The target is a BLUF domain-containing protein from an unclassified Paracoccus: MECAFLLYKSRTGVQPRSAECSDILASARRRNEELHLSGYLHLEDGQFYQWLEGPEAALNQVAALIEADPRHYDMTYLWRGTQPQRMFGDWHMGFGSADPGTLFDWVVRSGVTVGDVAGFARGLLGFMLAGARQQQG

The starting antibody Fv, numbered sequentially along each chain: VH: QVQLQQSAAELARPGASVKMSCKASGYTFTEHFMHWVKQRPGQGLEWIGYIDPSTGYTEYNQNFKDKTTLTADKSSSTAYMQLNSLTSEDSAVYYCARPDPENKRDYWGQGTLVTVSA VL: DIVLTQSPASLAVSLGQRATISCRASESLLWNGVNYLNWFQQTPGQPPKLLIYGASKLASGVPARFSGSGSGTDFSLNIHPMEEDDTAMYFCQQALDYPMTFGGGTKLEIK

Predicted complex (target, then binder):
Amino acid sequence: MECAFLLYKSRTGVQPRSAECSDILASARRRNEELHLSGYLHLEDGQFYQWLEGPEAALNQVAALIEADPRHYDMTYLWRGTQPQRMFGDWHMGFGSADPGTLFDWVVRSGVTVGDVAGFARGLLGFMLAGARQQQG
Amino acid sequence: QVQLQQSAAELARPGASVKMSCKASGYTFTEHFMHWVKQRPGQGLEWIGYIDPSTGYTEYNQNFKDKTTLTADKSSSTAYMQLNSLTSEDSAVYYCARPDPENKRDYWGQGTLVTVSA
Amino acid sequence: DIVLTQSPASLAVSLGQRATISCRASESLLWNGVNYLNWFQQTPGQPPKLLIYGASKLASGVPARFSGSGSGTDFSLNIHPMEEDDTAMYFCQQALDYPMTFGGGTKLEIK
């Protein structure tokens, strides 16, 4: 069965170690477990970047909730589609944060040129996958 | 010990196709882009393109778009490049290369020599 | 395509002296505060190796005798003091726009 996915970015005032961030993660993990979703949330320089994947109907339902969430704004979808299998199957919601510029350096150093939106989205996925792996070990 | 092990040298005739491999080890193959670079004897370097192994997404130098096909096999951690409709201008060493943004370095394979001869 | 012009094509430098290689881009490589210019070293029979990224930042494991400078269209690679192991070809490379392109190379050797 194919797995739907989405990737977005948004702006936020939420801080990585705040109670508000912990609440976001806790509710996302509970919701994702119930709906059979998995993903990864990255917070850097006042921006959320999130990958979510799973059953299409559930994913669309959660996307609507995320779009309405007042804890962030200026939401932009970077990539949506379907894929053969999950990327984050053991994670109801992984989480990482980094100093400003960390993600940008990763993506640029991967060979993504200015204006390559598709390359940025793929570089961001690789960054999140590496982050998840490092937390497991 | 990140390693990129490329396939053996190829001798081919004009008009043929060759497919070379780049086997990755020592890191998670799907986390990083794989680039390909051409170097003709005594000449500079030309960027061919990259592939994202996690999704199969590719970007090509337009000069190589009709000449080359980049693929990846996640299960074997191997990237492939196929060259089609070979001419003598395709005689070169072909490198695979993996940027490593986190560690501020890069890794290159040893190169695959392709010789096109009638 | 962005053309990178290196000079000189060949350079011989005495041990312990300064080697300077220049790279000029046909368009500015500065975008949003970052210069998309890299330098590579290639010793005979070996693949290229990243030396400098972002015009001036040393790659991991690269000795401090290597340095990069410049911005926009004019860039330089400096090696001081010159050592035997530095005999190689040197290439600049831009990563601002596709296709990513390389300079024609500079052959550096001990005088």
């Amino acid at each position: 069965m194919e797995c739907a996915f989405l990737l977005y970015k948004s702006r936020t005032g939420v801080q990585p170690r705040s109670a508000e961030c912990s609440d976001i993660l806790a509710s996302a993990r509970r919701r994702n477990e119930e709906l059979h979703l998995s993903g990864y949330l990255h917070l850097e320089d006042g921006q959320f970047y999130q990958w979510l994947e799973g059953p299409e109907a559930a994913l669309n339902q959660v996307a609507a909730l995320i779009e309405a969430d007042p804890r962030h704004y200026d939401m932009t979808y970077l990539w949506r589609g379907t894929q053969p299998q999950r990327m984050f199957g053991d994670w109801h919601m992984g989480f990482g944060s980094a100093d400003p510029g960390t993600l940008f350096d990763w993506v640029v150093r991967s060979g993504v040129t200015v204006g390559d939106v598709a390359g940025f989205a793929r570089g961001l996925l690789g960054f999140m996958l590496a982050g998840a792996r490092q937390q497991q070990g | 010990q990140v390693q990129l092990q490329q396939s053996a040298a190829e001798l081919a005739r004009p008009g043929a196709s060759v497919k070379m491999s780049c086997k990755a080890s020592g890191y998670t193959f799907t986390e990083h882009f794989m680039h390909w670079v051409k170097q003709r004897p005594g000449q500079g370097l030309e960027w061919i393109g990259y592939i994202d192994p996690s999704t199969g997404y590719t970007e090509y130098n337009q000069n190589f778009k009709d000449k080359t096909t980049l693929t990846a096999d996640k299960s074997s951690s191997t990237a492939y490049m196929q060259l089609n409709s070979l001419t003598s201008e395709d005689s070169a060493v072909y490198y695979c290369a993996r940027p490593d943004p986190e560690n501020k370095r890069d890794y290159w394979g040893q190169g695959t020599l392709v010789t096109v001869s009638a | 395509d962005i053309v990178l012009t290196q000079s000189p094509a060949s350079l011989a430098v005495s041990l312990g002296q300064r080697a300077t290689i220049s790279c000029r881009a046909s368009e500015s490589l500065l975008w949003n505060g970052v210069n998309y210019l890299n330098w590579f070293q290639q010793t005979p029979g070996q693949p290229p190796k990243l030396l400098i990224y972002g015009a001036s930042k040393l790659a991991s494991g690269v000795p401090a005798r290597f340095s990069g400078s410049g911005s926009g269209t004019d860039f330089s690679l400096n090696i001081h003091p010159m050592e035997e192991d530095d005999t190689a070809m040197y290439f600049c490379q831009q990563a601002l726009d596709y296709p990513m392109t390389f300079g024609g190379g500079t052959k550096l050797e001990i005088k």

All structures and binding effects here are computed predictions, not measurements.

The first candidate is VH F33->N + VH H35->S + VL Y98->H. VH F33 rests against target S110, V112, R122 and G123, VH H35 hydrogen-bonds to the target S110 backbone, and VL Y98 to target G111 and D116. Introducing these replacements is predicted to lower binding sharply. No reliable pose emerges, so it is only an inference that shrinking two VH rings removes needed support.

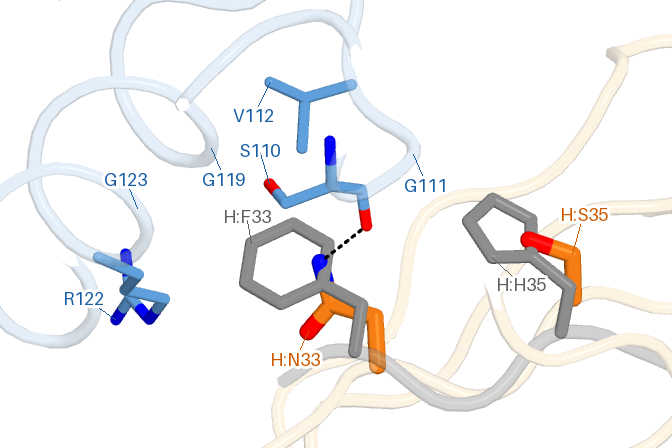
VH F33->N + VH H35->S near target S110, V112 and R122, with old side chains gray, new ones orange and target residues blue. These views use one predicted model apiece and draw its polar contacts as dashes; only those that persist from model to model count as bonds in the text.

Next, again from the start, comes VH E31->S + VH D52->N + VL Y36->M. VH E31 forms a salt bridge with target R133, VH D52 touches target R122, and VL Y36 lies against target V108 and V114. The prediction is that this weakens binding greatly. The complex cannot be placed with confidence, though neutralizing acids beside target arginines may contribute.

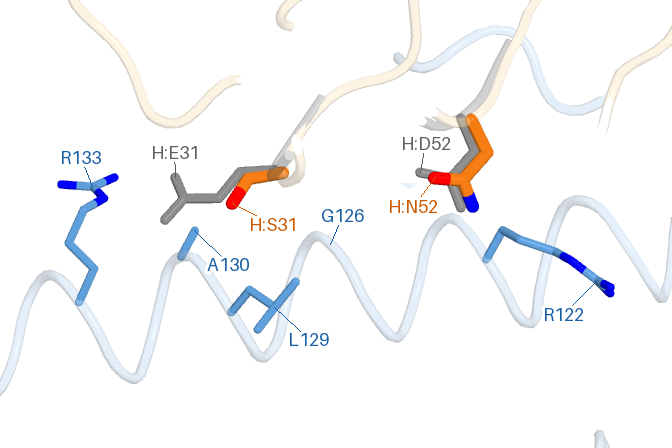
VH E31->S + VH D52->N, overlaid on the starting pose beside target R122 and R133.

In VL Y36->F + VL Y98->N, the first tyrosine contacts target V108 and V114, and the second target G111, T113 and D116. Modelled recognition is far better, and this becomes the working design. VL F36 adds target V107, VL N98 only grazes target T113, and VH D52 gains a salt bridge to target R122. A ring without a hydroxyl plausibly suits the nonpolar valines, but the two replacements are not tested separately.

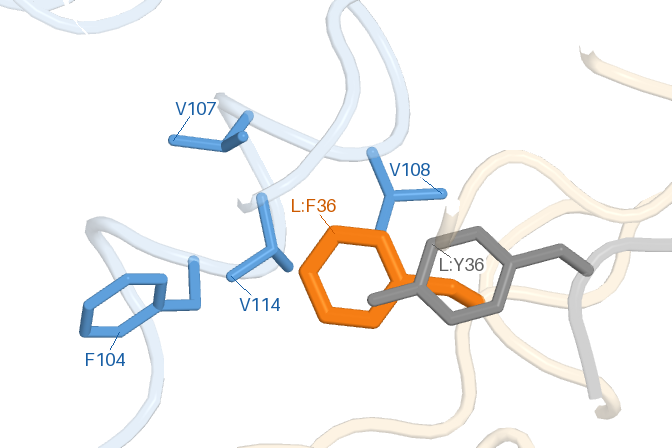
VL Y36->F among target F104, V107, V108 and V114.

VL W31->L + VL G54->M changes a tryptophan lying on target V114 and a glycine just reaching target V108. Predicted affinity falls far below the working design's. VL L31 still meets target V114 and VL M54 reaches target D105, but VH D52 loses its salt bridge. Leucine may cover less surface than a ring, or the methionine's bulk may shift the fit.

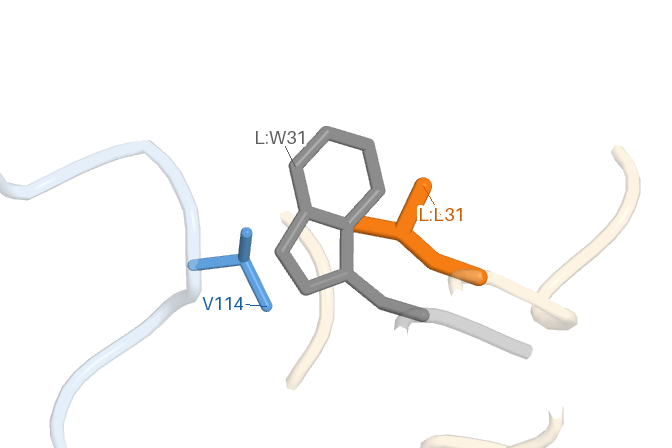
VL W31->L beside target V114.

Now take VL F36->L + VL N38->G + VL D97->Q. VL F36 covers target V107, V108 and V114, while VL N38 and D97 brush target V108 and T113 respectively. Introducing these is expected to lower binding. VL L36 loses target V107, VL G38 makes no consistent contact, and VL Q97 stays marginal. Leucine may be too small to span the valines, and glycine may loosen the surrounding structure.

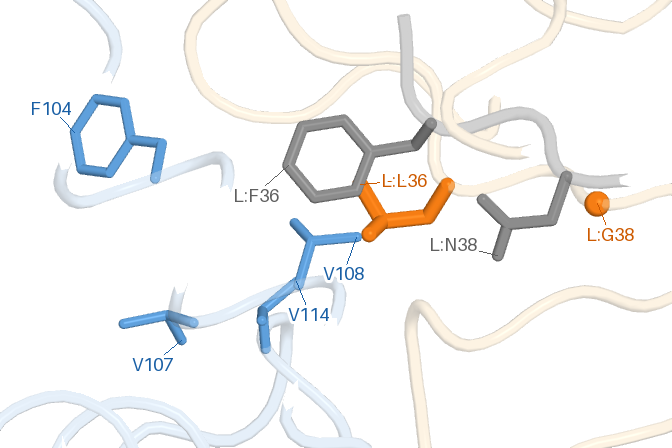
VL F36->L + VL N38->G near target V107, V108 and V114.

VL F36->Y + VL N38->G + VL Y53->R revisits those two positions beside target V108, along with a framework tyrosine resting on target R109. In this variant, computed recognition is much poorer. VL Y36 misses target V107, and VL R53 pairs with target D105 but sits close to the like-charged target R109. Repulsion, the restored hydroxyl and the glycine could each contribute.

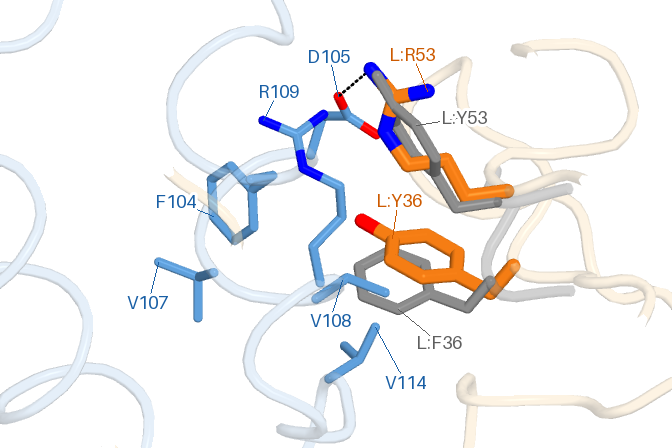
VL F36->Y + VL Y53->R with target D105, V107, V108 and R109.

With VH Y50->W + VH E102->L, the outgoing tyrosine touches target V112 and hydrogen-bonds to target D116. The glutamate touches target W106 and A130 and pairs with target R133. The model's verdict is much weaker binding. There is no trustworthy pose to inspect, but tryptophan may crowd its site, and leucine cannot form a salt bridge.

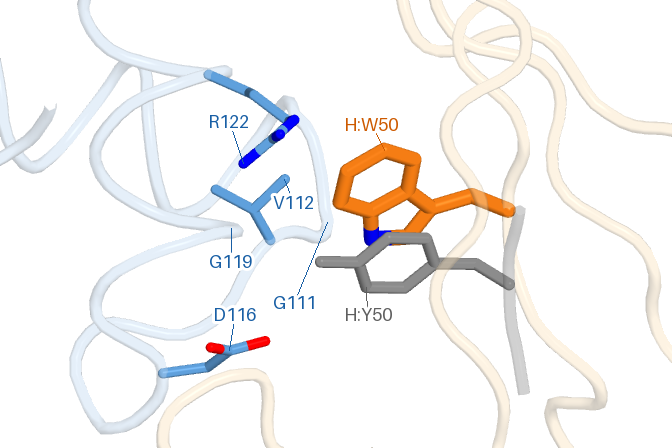
VH Y50->W near target G111, V112 and D116.

VH T55->D + VL N32->R replaces a threonine skimming target R122 and an asparagine against target F104. Predicted affinity increases, so both replacements join the working design. VH D55 forms a salt bridge with target R122, while VL R32 keeps the contact with target F104. Another acid beside that arginine is an appealing explanation, though the VL change may matter too.

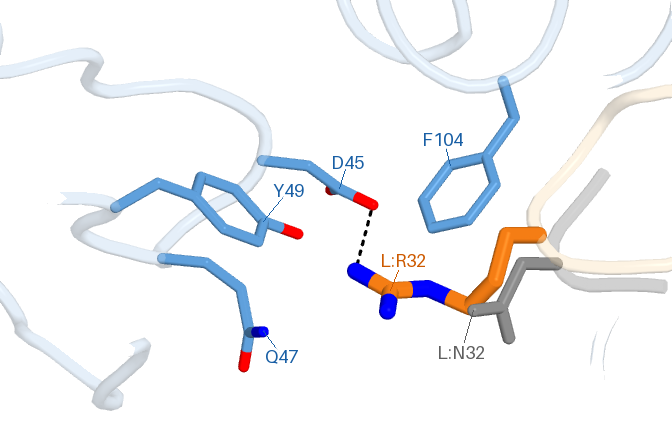
VL N32->R with target D45, Q47, Y49 and F104.

Consider VH Y50->H + VH P101->L. VH Y50 hydrogen-bonds to target D116, and VH P101 nestles against target W106, R109 and S110. Introducing the pair is predicted to lower binding substantially. VH H50 loses the hydrogen bond, and VH L101 keeps a backbone bond to target R109 but no longer packs against it. Proline's rigidity may help hold CDR-H3 against this helix.

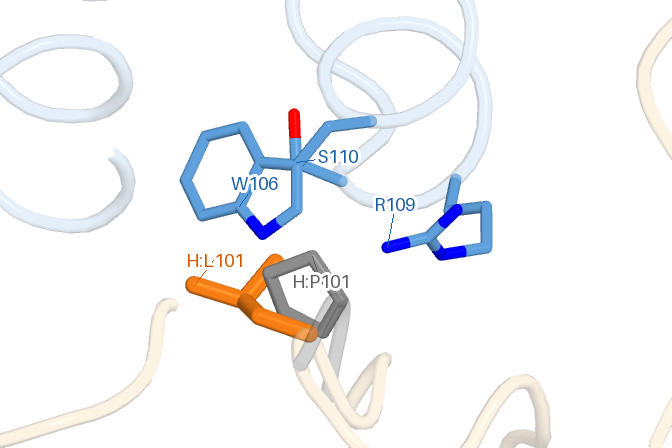
VH P101->L beside target W106, R109 and S110.

In VL W31->Y + VL A95->G + VL L96->Y, the tryptophan contacts target F104 and V114, the alanine lightly touches target V112 through V114, and the leucine meets target V114 through packing and a backbone hydrogen bond. The prediction is stronger binding, and all three enter the working design. The new residues keep the same partners, so the contacts do not explain the gain.

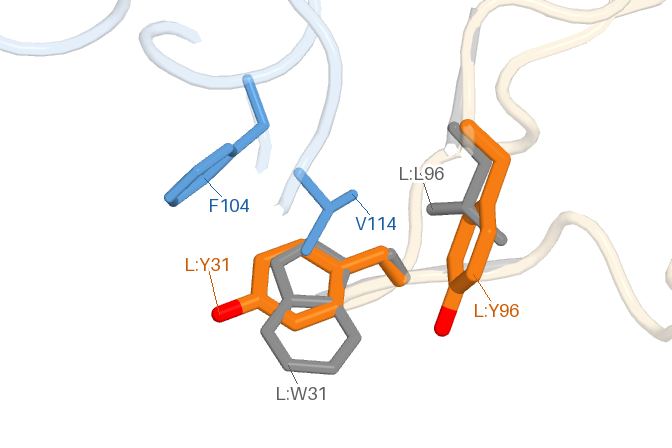
VL L96->Y + VL W31->Y around target F104 and V114.

VH E59->R + VL Y53->E swaps a glutamate near the like-charged target D116 and a tyrosine that lies against and hydrogen-bonds to target R109. Modelled recognition is poorer in this variant. Both new residues form salt bridges with those partners, yet VH P101 loses its backbone bond to target R109. Burying charges costs hydration, which these ion pairs may not repay.

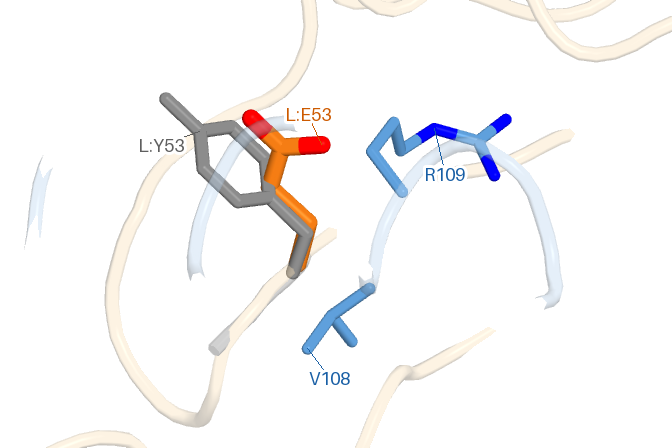
VL Y53->E next to target V108 and R109.

For VH Y57->F + VL V34->L, the tyrosine sits on target A118 and R122, and the valine on target G101, F104 and D105. Computed affinity decreases relative to the working design. VH F57 keeps its partners, but VL L34 loses target D105 and VL F36 loses target V107. The longer leucine may nudge CDR-L1 out of place, although the missing VH hydroxyl could also count.

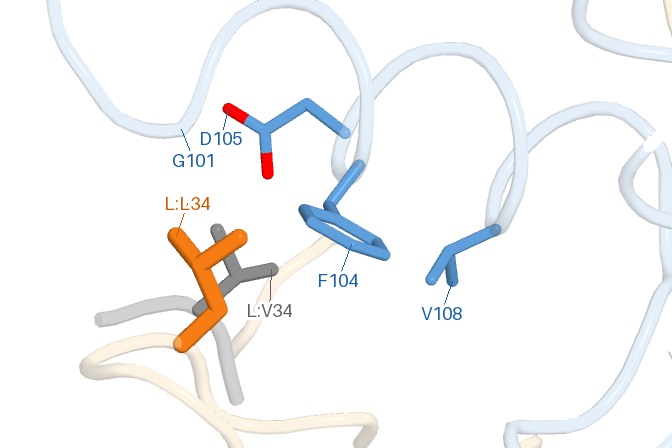
VL V34->L near target G101, F104 and D105.

VH Y50->L + VL K57->H replaces a hydrogen-bond partner of target D116 and a salt-bridge partner of target D105. Introducing both is predicted to leave binding about the same, and the working design stays as it is. Both interactions vanish, while VH Y57 gains a hydrogen bond to the target G119 backbone. Either they contribute little or the rearrangement compensates.

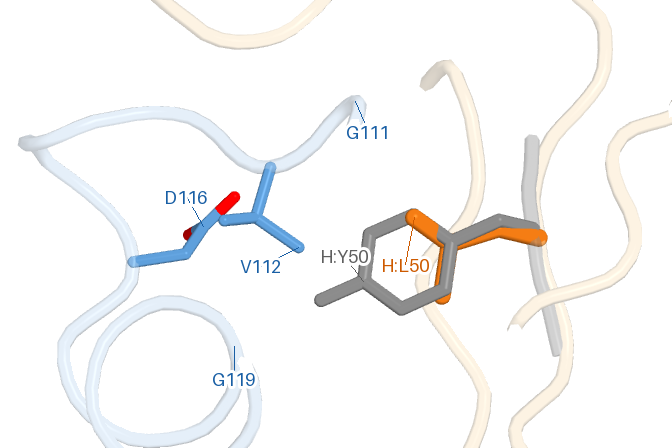
VH Y50->L with target G111, V112, D116 and G119.

In VH F33->Y + VH Y50->I, the phenylalanine lies against target V112, G119 and R122, and the tyrosine bonds to target D116. The expectation from the model is weaker binding. VH Y33 loses target G119, and VH I50 only grazes target G111 and V112. Since the previous candidate tolerates losing the same hydrogen bond, I suspect the added hydroxyl or isoleucine's branched shape.

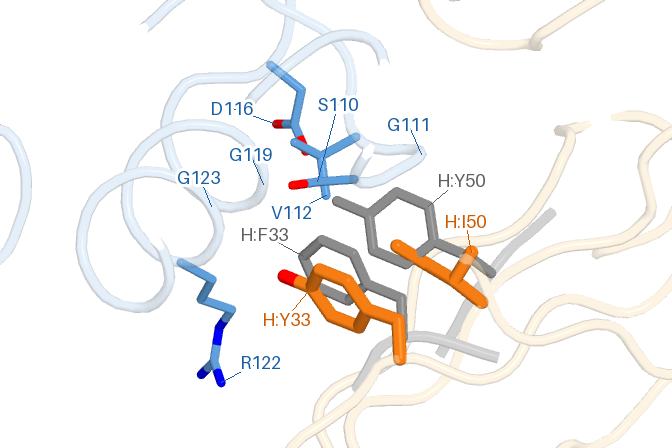
VH F33->Y + VH Y50->I among target V112, D116, G119 and R122.

VH Y50->A + VH Y57->E + VL Y96->M removes tyrosines that contact, in turn, target D116, target A118 and R122, and target V114. Predicted recognition is poorer here. VH A50 has no stable partner, VH E57 touches target R122 without a salt bridge and loses target A118, and the backbone bond at VL M96 moves to target G115. Giving up so much aromatic surface probably loosens the fit.

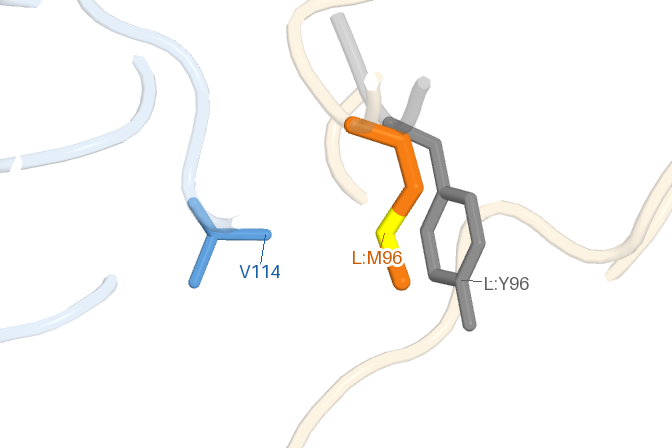
VL Y96->M beside target V114.

The best design overall, predicted to bind far better than the start and with a confidently modelled interface, carries VH T55->D + VL W31->Y + VL N32->R + VL Y36->F + VL A95->G + VL L96->Y + VL Y98->N.

Its sequence: VH: QVQLQQSAAELARPGASVKMSCKASGYTFTEHFMHWVKQRPGQGLEWIGYIDPSDGYTEYNQNFKDKTTLTADKSSSTAYMQLNSLTSEDSAVYYCARPDPENKRDYWGQGTLVTVSA VL: DIVLTQSPASLAVSLGQRATISCRASESLLYRGVNFLNWFQQTPGQPPKLLIYGASKLASGVPARFSGSGSGTDFSLNIHPMEEDDTAMYFCQQGYDNPMTFGGGTKLEIK

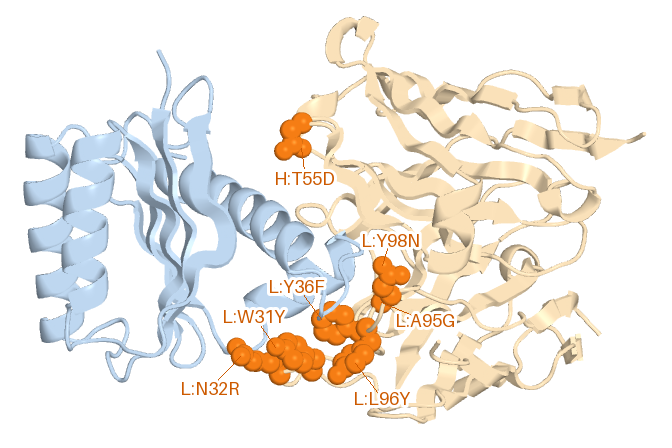
The final complex, with the target pale blue, the binder pale orange and side chains that differ from the start as orange spheres.

The predictions favor nonpolar and aromatic cover over target F104, V107, V108 and V114: phenylalanine at VL 36, tyrosines at VL 31 and 96, and a compact valine at VL 34. Around target R122 they favor acids at VH 52 and 55, flanked by the rings of VH F33 and Y57. Along target W106, R109 and S110, they favor keeping VH P101, VH H35 and VL Y53, with an acid at VH 102 facing target R133.

They disfavor candidates that add a hydroxyl at VL 36 or VH 33, shrink those rings, or put a charge at VL 53 or glycine at VL 38. VH 50 accepts leucine in one pairing, but no candidate that changes it comes out ahead. Because the replacements come in groups, these preferences are inferences, and they suggest preserving close packing before adding salt bridges.